# Mutational analysis of a minibinder designed against HypA

The target was the hydrogenase maturation factor HypA from Alphaproteobacteria.

Target sequence: MHEITITCALMRVVNEEVLRRGGGKVSEITMTIGGLQGIEPRVLESSFNLLAEDTNMAGALLKINRRPVRVFCRDCEDERVADHRFRCGSCQGSDVSVLPSQGMTVDEIVVCA

Starting minibinder sequence: HPFRIRIPAFGVAELDGNTFALYRLEEDGLLRALILDRDFNIISRAVSDRDSLEIRDDDGRLYRVFFDENGNAVAIDLDQ

Here is the predicted structure of the unmutated complex.
């Protein structure tokens, strides 16, 4: 796997949505991956650029964001965003539980006629 | 002219060899899934109003697909 398969999935969901809306050339895709998802953005971007050749997405810019990791902080007794070291972003405490996350999202597709 | 589109969630799980499950959460809250072969032909489709769904491949093998707590796409072979 995995980045090639993810790239194909991305291209399918994008193209399905573009076709529902009348088709067109895709110039930009903005997506978000999970904060703990084992996806390398550079590799995914390279895979996309290669596989998008000879399609309606050729030359499109792929912007990849990583979703913030959300935790329940026991010191704050509330949900917080954790930093990359898995500490509460408010109190810097390490007594946190990682909260479930959704899968990948496509936040925006820009289509030109 | 440009228009903007949002897809709330999608995922992919590799299945037995040359097939994979692609699934997406629609804005209406439905979970939709496809099983695709390596040439991206659709083998089967499913939809559910739940957080997981069951879908069969063309060999009749049954899978449950869902997003795990880390956001990863998961497919579990139910036929063992």
């Amino acid at each position: 796997m995995h980045e090639i398969t993810i790239t194909c999935a991305l291209m399918r969901v994008v193209n399905e949505e573009v076709l529902r809306r009348g088709g067109g050339k895709v110039s930009e895709i903005t997506m978000t991956i999970g904060g703990l998802q084992g996806i390398e953005p550079r590799v995914l971007e390279s895979s996309f650029n290669l596989l998008a050749e000879d399609t309606n997405m050729a030359g499109a810019l792929l912007k990849i964001n990583r979703r913030p990791v959300r935790v329940f902080c026991r010191d704050c007794e509330d949900e917080r965003v954790a930093d990359h070291r898995f500490r509460c972003g408010s109190c810097q405490g390490s007594d946190v539980s990682v909260l479930p996350s959704q899968g990948m999202t496509v936040d925006e597709i820009v289509v030109c006629a | 002219h440009p228009f903007r589109i949002r897809i709330p969630a999608f995922g992919v799980a590799e299945l037995d060899g040359n097939t994979f499950a692609l699934y997406r959460l629609e804005e209406d809250g439905l979970l939709r899934a496809l099983i695709l072969d390596r040439d991206f032909n659709i083998i089967s489709r499913a939809v559910s109003d739940r957080d997981s769904l069951e879908i069969r491949d063309d060999d009749g093998r049954l899978y449950r697909v869902f997003f795990d707590e880390n956001g990863n796409a998961v497919a579990i072979d139910l036929d063992q």

All structures and outcomes were computational predictions, and none was measured experimentally.

## 1. F10→M, F67→H and E69→D

The predicted outcome of F10→M, F67→H and E69→D was a large loss of target engagement. Binder F10, in strand 2, had lain against target A9, L10, V13 and M104–V106, with a backbone hydrogen bond to M104. Binder F67 had touched target G103, and binder E69 had bonded to the backbone of target S101. The variant could not be placed reliably on the target, and no mutation could be singled out as the cause.

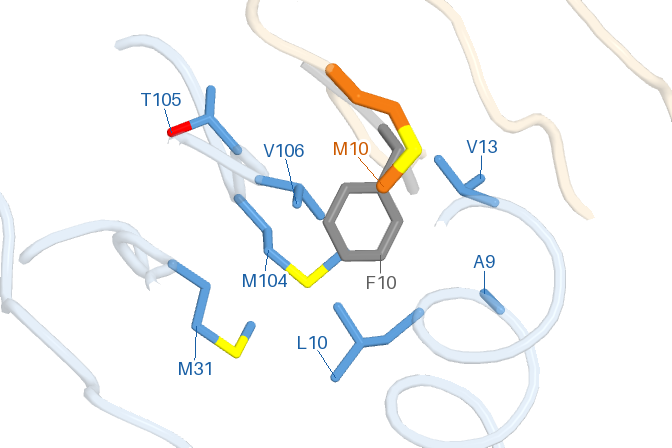
F10→M is shown with target A9, L10, V13 and M104–V106, with the old side chain gray, the new one orange and target residues blue. Only one of the repeated predictions is pictured each time, with dashes for its possible hydrogen bonds; the text counts only contacts that most of the models share.

## 2. D58→E

With D58→E, the binder was predicted to rank alongside the parent sequence, which was retained. Neither acidic residue at this loop position made a persistent target contact, which probably explains why the longer side chain mattered little.

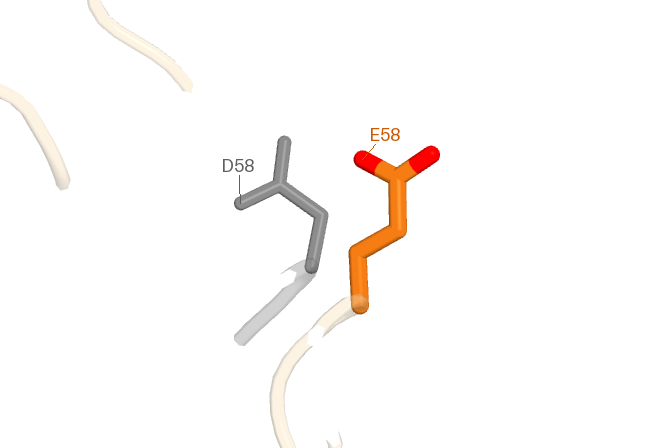
D58→E is shown, with no target residue near enough to be drawn.

## 3. I7→L

For I7→L, the prediction was a loss of affinity. Binder I7, in a loop, had rested against target V13 and V106 and shared a backbone hydrogen bond with V106. The variant gave no dependable bound model. Leucine is as hydrophobic as isoleucine but branches farther from the backbone, suggesting that shape mattered here.

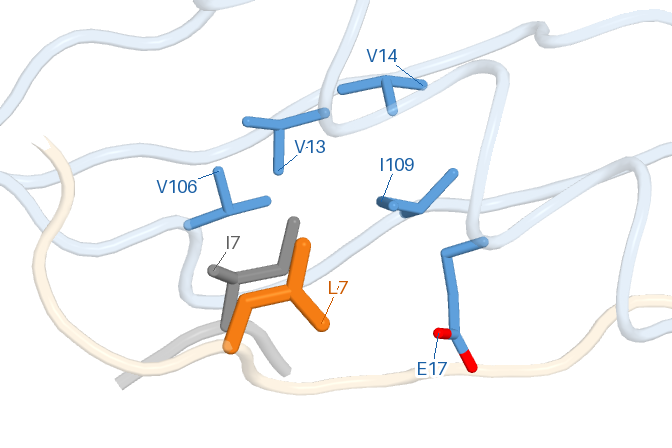
I7→L is shown with target V13, V14, E17, V106 and I109.

## 4. N72→Q

In the N72→Q variant, predicted recognition of the target roughly equaled that of the parent sequence. Binder N72, in strand 8, had only grazed target Q37 and G38, whereas the longer glutamine touched Q37 and hydrogen-bonded to it. Binder G71 gained a backbone bond to target S101, while binder E14 lost target M1. These changes brought no net advantage, and the mutation was not kept.

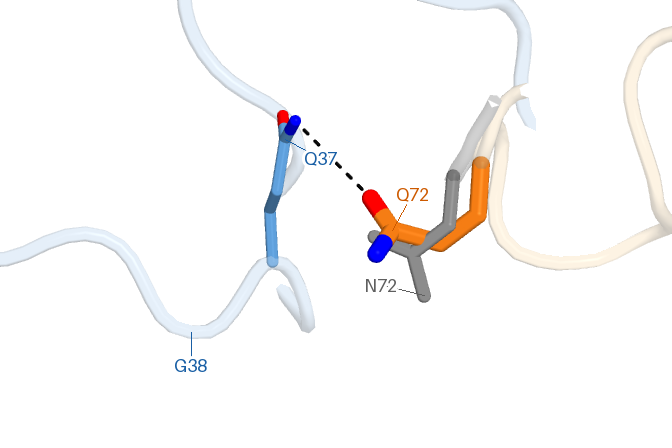
N72→Q is shown with target Q37 and G38.

## 5. F3→W, R4→E and I7→L

Carrying F3→W, R4→E and I7→L, the binder was expected to bind the target less readily. In strand 1, binder F3 had contacted target R21 and V111, and binder R4 had formed a salt bridge with target E108. The variant's placement was uncertain. Glutamate at position 4 could repel E108, but I7→L had been unfavorable alone, so the cost of the other mutations was unresolved.

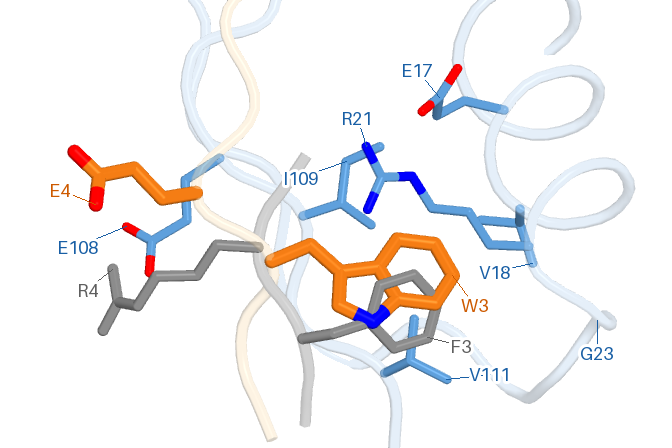
F3→W and R4→E are shown with target R21, E108, I109 and V111.

## 6. F10→W

The modelled outcome of F10→W was essentially no change in target engagement, and F10 was retained. Tryptophan preserved the contacts with target A9, L10 and M104–V106 and the backbone bond to M104, but no longer met V13. Binder E14 also lost target M1. This largely nonpolar patch apparently accepted a bigger ring without rewarding it.

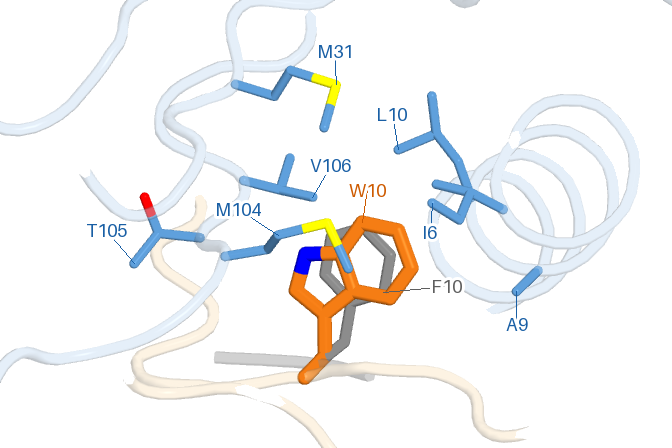
F10→W is shown with target A9, L10, M31 and M104–V106.

## 7. R6→M

With R6→M, the binder was predicted to rank below the parent sequence. Binder R6, in a loop, had made only marginal contact with target V106 and D107, yet the variant lacked a reliable binding geometry. Removing a positive charge near target D107 and E108 may have mattered, but the contacts did not explain the result.

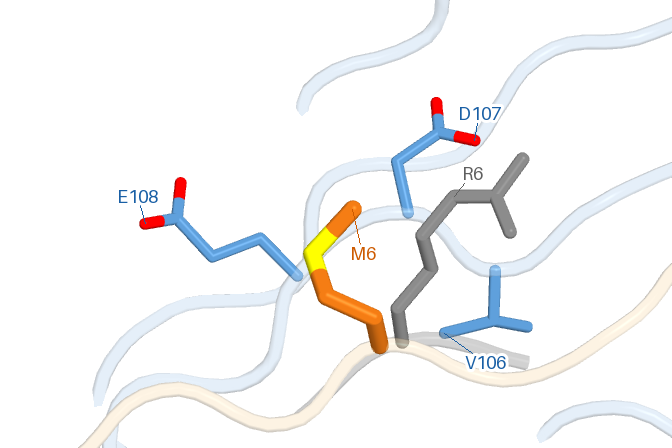
R6→M is shown with target V106, D107 and E108.

## 8. I5→L, A9→S and E26→D

For I5→L, A9→S and E26→D, the computed result was reduced affinity. Binder I5, in strand 1, had contacted target E17, R21 and I109 and bonded to the backbone of E108. Binder A9 had only brushed target Q102–T105, and binder E26 had no stable partner. No trustworthy complex emerged. Position 5 was the most engaged and thus a plausible cause, but it was not isolated.

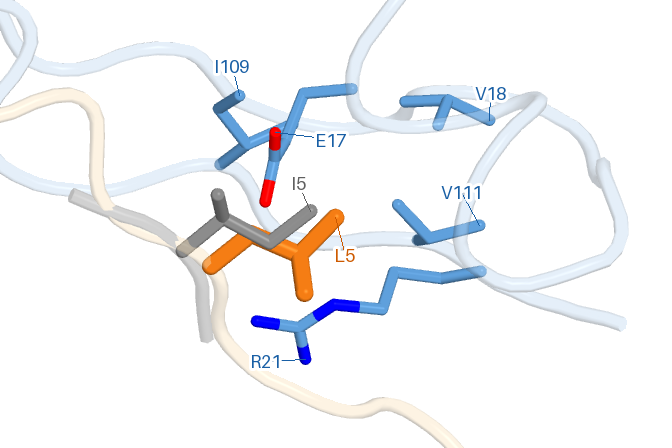
I5→L is shown with target E17, V18, R21, I109 and V111.

## 9. R24→Y, L25→H and D68→S

In the variant with R24→Y, L25→H and D68→S, predicted recognition was far poorer than in the parent sequence. Binder R24, in strand 3, had formed salt bridges with target E16 and E17 while lying near the like-charged target R20. Binder L25 and D68 had scarcely reached target Q102 and S101, respectively. Tyrosine could not form those salt bridges, but without a reliable model or separate variants, the cause remained open.

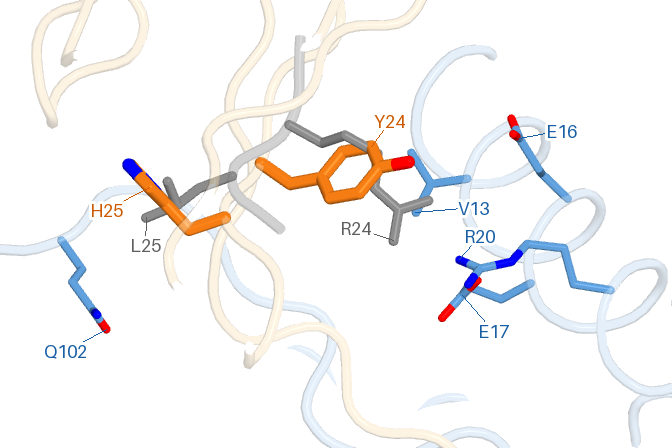
R24→Y and L25→H are shown with target V13, E16, E17, R20 and Q102.

## 10. H1→G, F3→A and I5→F

Bearing H1→G, F3→A and I5→F, the binder was predicted to bind the target more readily, and this variant became the parent sequence. Binder position 1 remained peripheral. Binder A3 gave up the phenylalanine's contacts with target R21 and V111 but formed a backbone hydrogen bond with V111. Binder F5 kept target E17, R21 and I109 and added V18 and V111, while its backbone bond moved from E108 to I109.

Nearby, binder R4 and I7 gained contacts with target V110 and I109, respectively, although binder P2 lost V110. The new ring may have better filled the space between the target's helix and strand, but this variant could not apportion the credit.

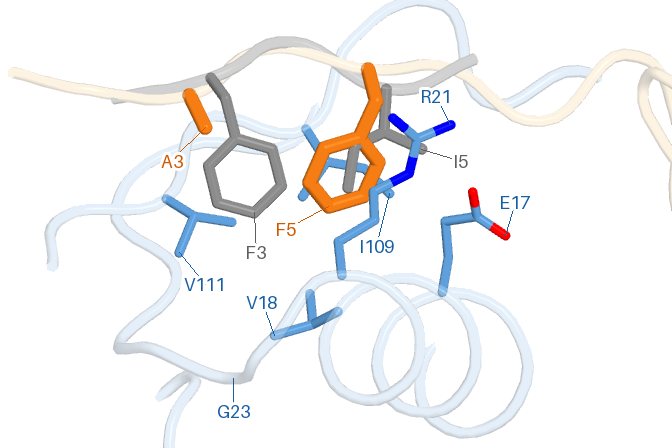
I5→F and F3→A are shown with target E17, V18, R21, I109 and V111.

## 11. F5→W, F10→M and L36→Y

The predicted outcome of F5→W, F10→M and L36→Y was a large loss of engagement. The binder shifted on the target, and its W5 lost target E17 and I109 as packing partners. Binder M10 retained only target V13 from the broad patch under F10, and its backbone bond moved from target M104 to V106, which binder I7 no longer bonded. Binder Y36 still touched target R12. The altered strand pairing suggested a poorer fit, though no mutation was isolated.

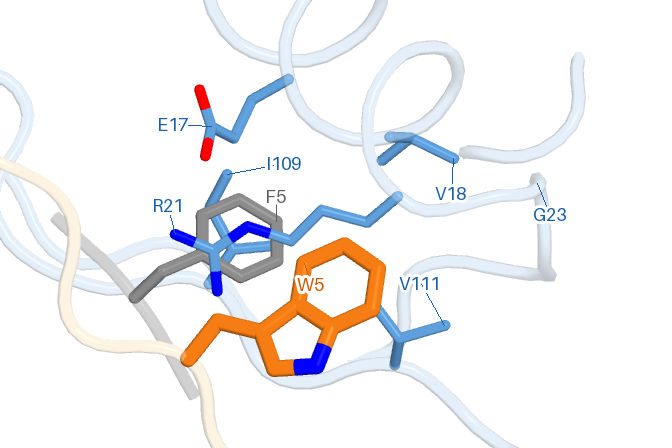
F5→W is shown with target E17, V18, R21, I109 and V111.

## 12. I7→V, E14→D and L36→V

With I7→V, E14→D and L36→V, the binder ranked far below the parent sequence in predicted binding. Binder I7 had contacted target V13, V106 and I109, binder L36 had met target R12, and binder E14 had skimmed target M1. Each replacement was shorter and may have left a gap, but no reliable complex was available to show this.

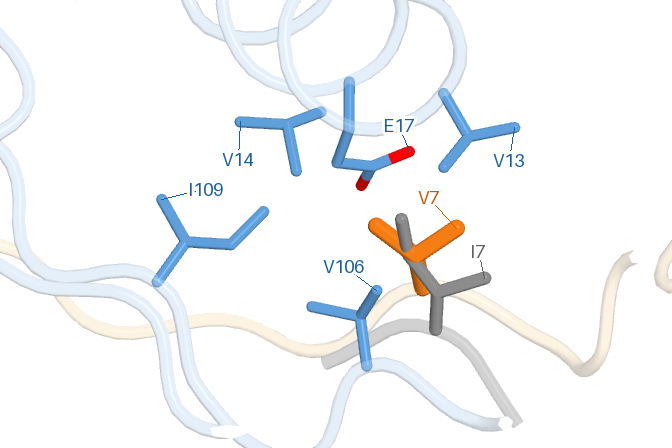
I7→V is shown with target V13, V14, E17, V106 and I109.

## 13. F5→Y, V12→G and E69→V

For F5→Y, V12→G and E69→V, a large loss of affinity was predicted, and the binding geometry was unresolved. Tyrosine added a hydroxyl to a ring that had lain against target V18, I109 and V111. Glycine removed a strand 2 side chain that had covered target M1, T5, I6 and A9, and valine replaced the loop residue bonded to the backbone of target S101. Any of these could have contributed.

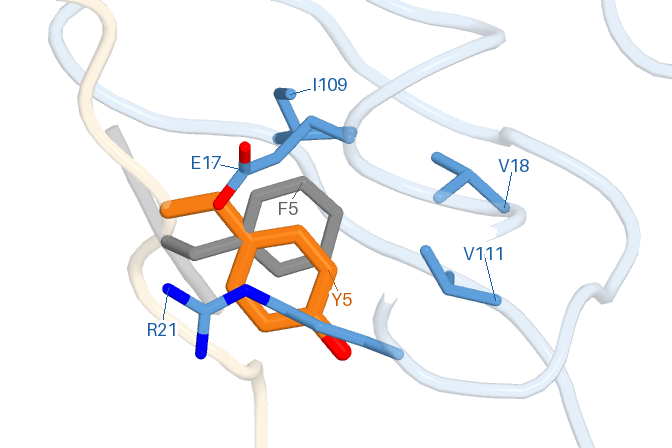
F5→Y is shown with target E17, V18, R21, I109 and V111.

## 14. I7→L

With I7→L in the new background, modelled recognition was far poorer than in the parent sequence. Leucine kept the contacts of isoleucine and added target V14 and E17. However, binder R24 lost its salt bridge to target E17 and its hydrogen bond to the backbone of target V13, and binder V12 lost target M1. As in variant 3, leucine's shape seemed unsuitable, here perhaps because it disturbed neighboring interactions.

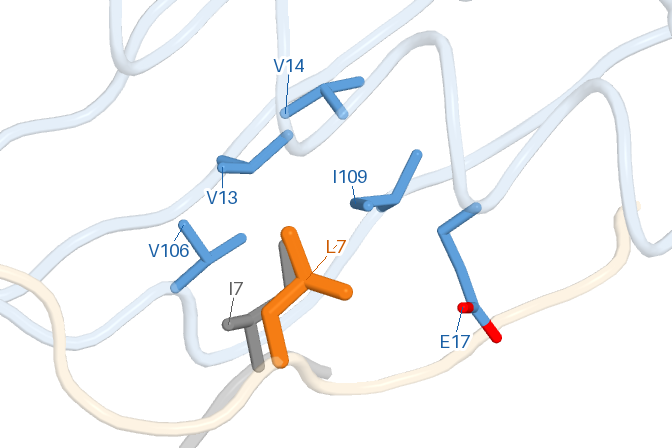
I7→L is shown with target V13, V14, E17, V106 and I109.

## 15. R24→W

Carrying R24→W, the binder was expected to bind the target much more readily, and this variant became the parent sequence. Tryptophan gave up the salt bridges to target E16 and E17, instead lying against V13, E16 and E17 and hydrogen-bonding to E17. The like-charge pairing of position 24 with target R20 disappeared. Binder E26, R32 and P2 gained contacts with target E17, R20 and V110, respectively, while binder E27 lost a salt bridge to target R21.

The indole probably suited this helix by covering nonpolar surface while still donating a hydrogen bond. Tyrosine had been tried only with other mutations, in the unfavorable variant 9, so the benefit could not be generalized to other rings.

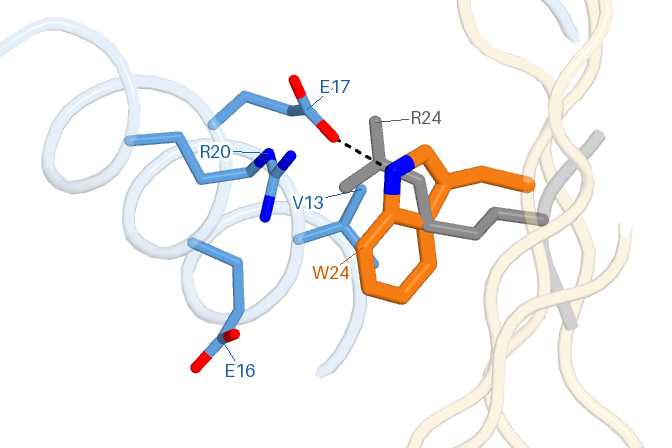
R24→W is shown with target V13, E16, E17 and R20.

## 16. F5→I

The computed outcome of F5→I was a loss of engagement. Isoleucine contacted the same target residues, E17, V18, R21 and I109, and kept the backbone bond to I109. However, binder P2 and R4 lost target V110, and binder N70 lost target Q102. This reversion supported a contribution from F5 in variant 10, perhaps because the larger ring seated strand 1 better.

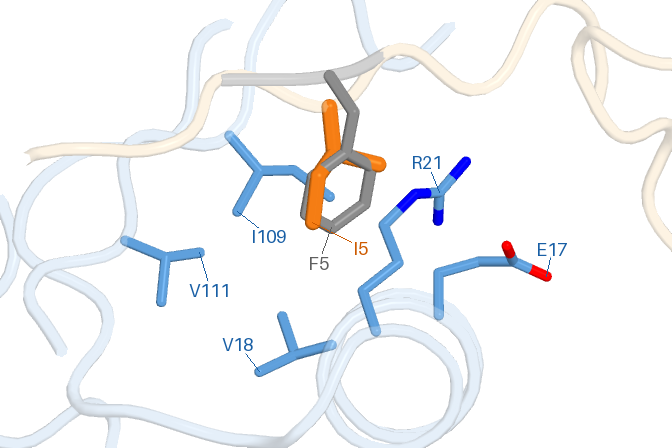
F5→I is shown with target E17, V18, R21, I109 and V111.

## 17. A3→F

With A3→F, the binder was predicted to rank about level with the parent sequence, and A3 was retained. Phenylalanine restored contacts with target R21 and V111 and kept the backbone bond to V111. Binder R32 gained a salt bridge to target E17, while binder I7 lost E17 and binder P2 lost target V110. The ring therefore appeared dispensable in this background.

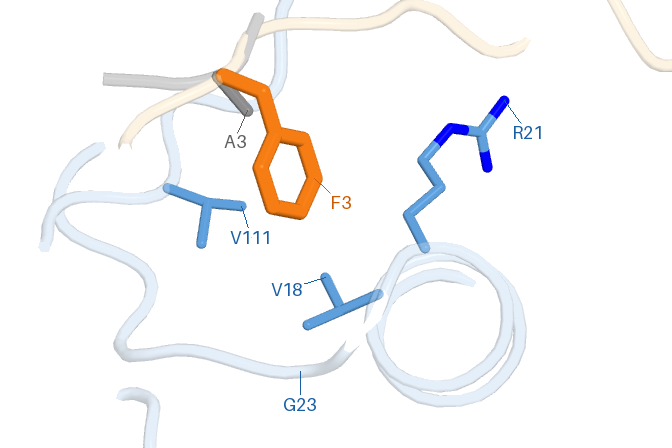
A3→F is shown with target V18, R21, G23 and V111.

## 18. A3→F, F5→I and I7→L

For A3→F, F5→I and I7→L, the prediction was a large drop in affinity. The parent residues had bonded to the backbones of target V111, I109 and V106, respectively, but the variant could not be positioned reliably. The result agreed with the separate losses for F5→I and I7→L, which the ring at position 3 evidently did not offset.

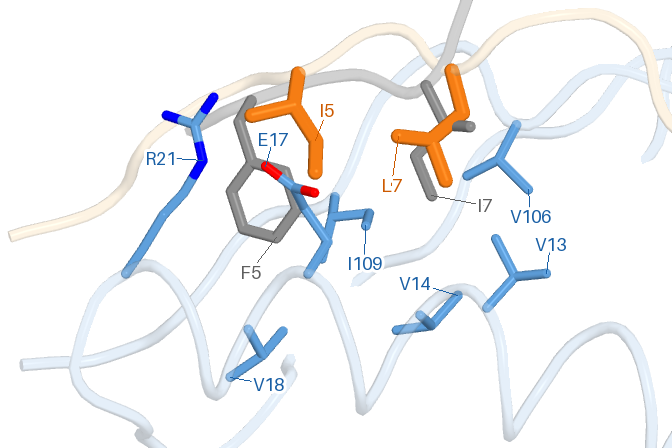
F5→I and I7→L are shown with target V13, E17, V18, R21, V106 and I109.

## Final design and preferences of the target

Variant 15 was the best overall. It carried H1→G, F3→A, I5→F and R24→W, ranked far above the starting design and had a confidently predicted interface.

Final sequence: GPARFRIPAFGVAELDGNTFALYWLEEDGLLRALILDRDFNIISRAVSDRDSLEIRDDDGRLYRVFFDENGNAVAIDLDQ

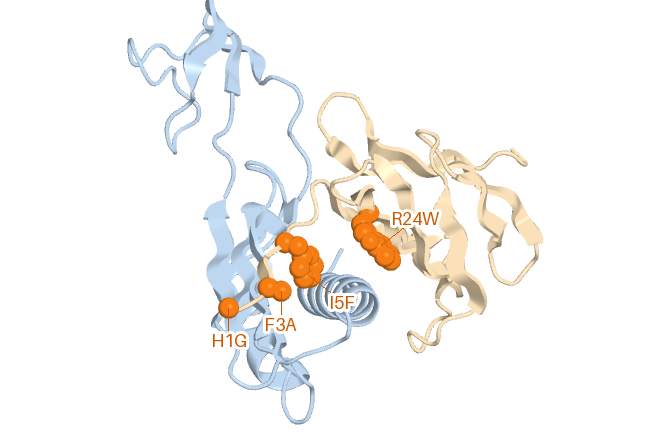
The final complex is shown with the target pale blue, the binder pale orange and side chains that differ from the start as orange spheres.

The predictions favored a binder that paired its backbone with target M104, V106, I109 and V111 while laying hydrophobic side chains against the neighboring target helix. Four binder positions stood out. Position 5 preferred phenylalanine to isoleucine near target V18, R21 and I109. Position 7 preferred isoleucine against target V106 and I109. Position 10 accepted phenylalanine or tryptophan over target A9, L10 and M104. Position 24 strongly preferred tryptophan to arginine over target V13, E16 and E17.

The predictions also favored keeping binder R6 beside target D107, whereas binder positions 3, 58 and 72 tolerated the single mutations tried. The clearest changes to avoid were I7→L, F5→I and R6→M. Methionine at position 10, charge reversal at position 4 and glycine at position 12 were suspect, but appeared only in combinations. Added contacts alone did not ensure better predicted binding, and side-chain shape appeared to matter more.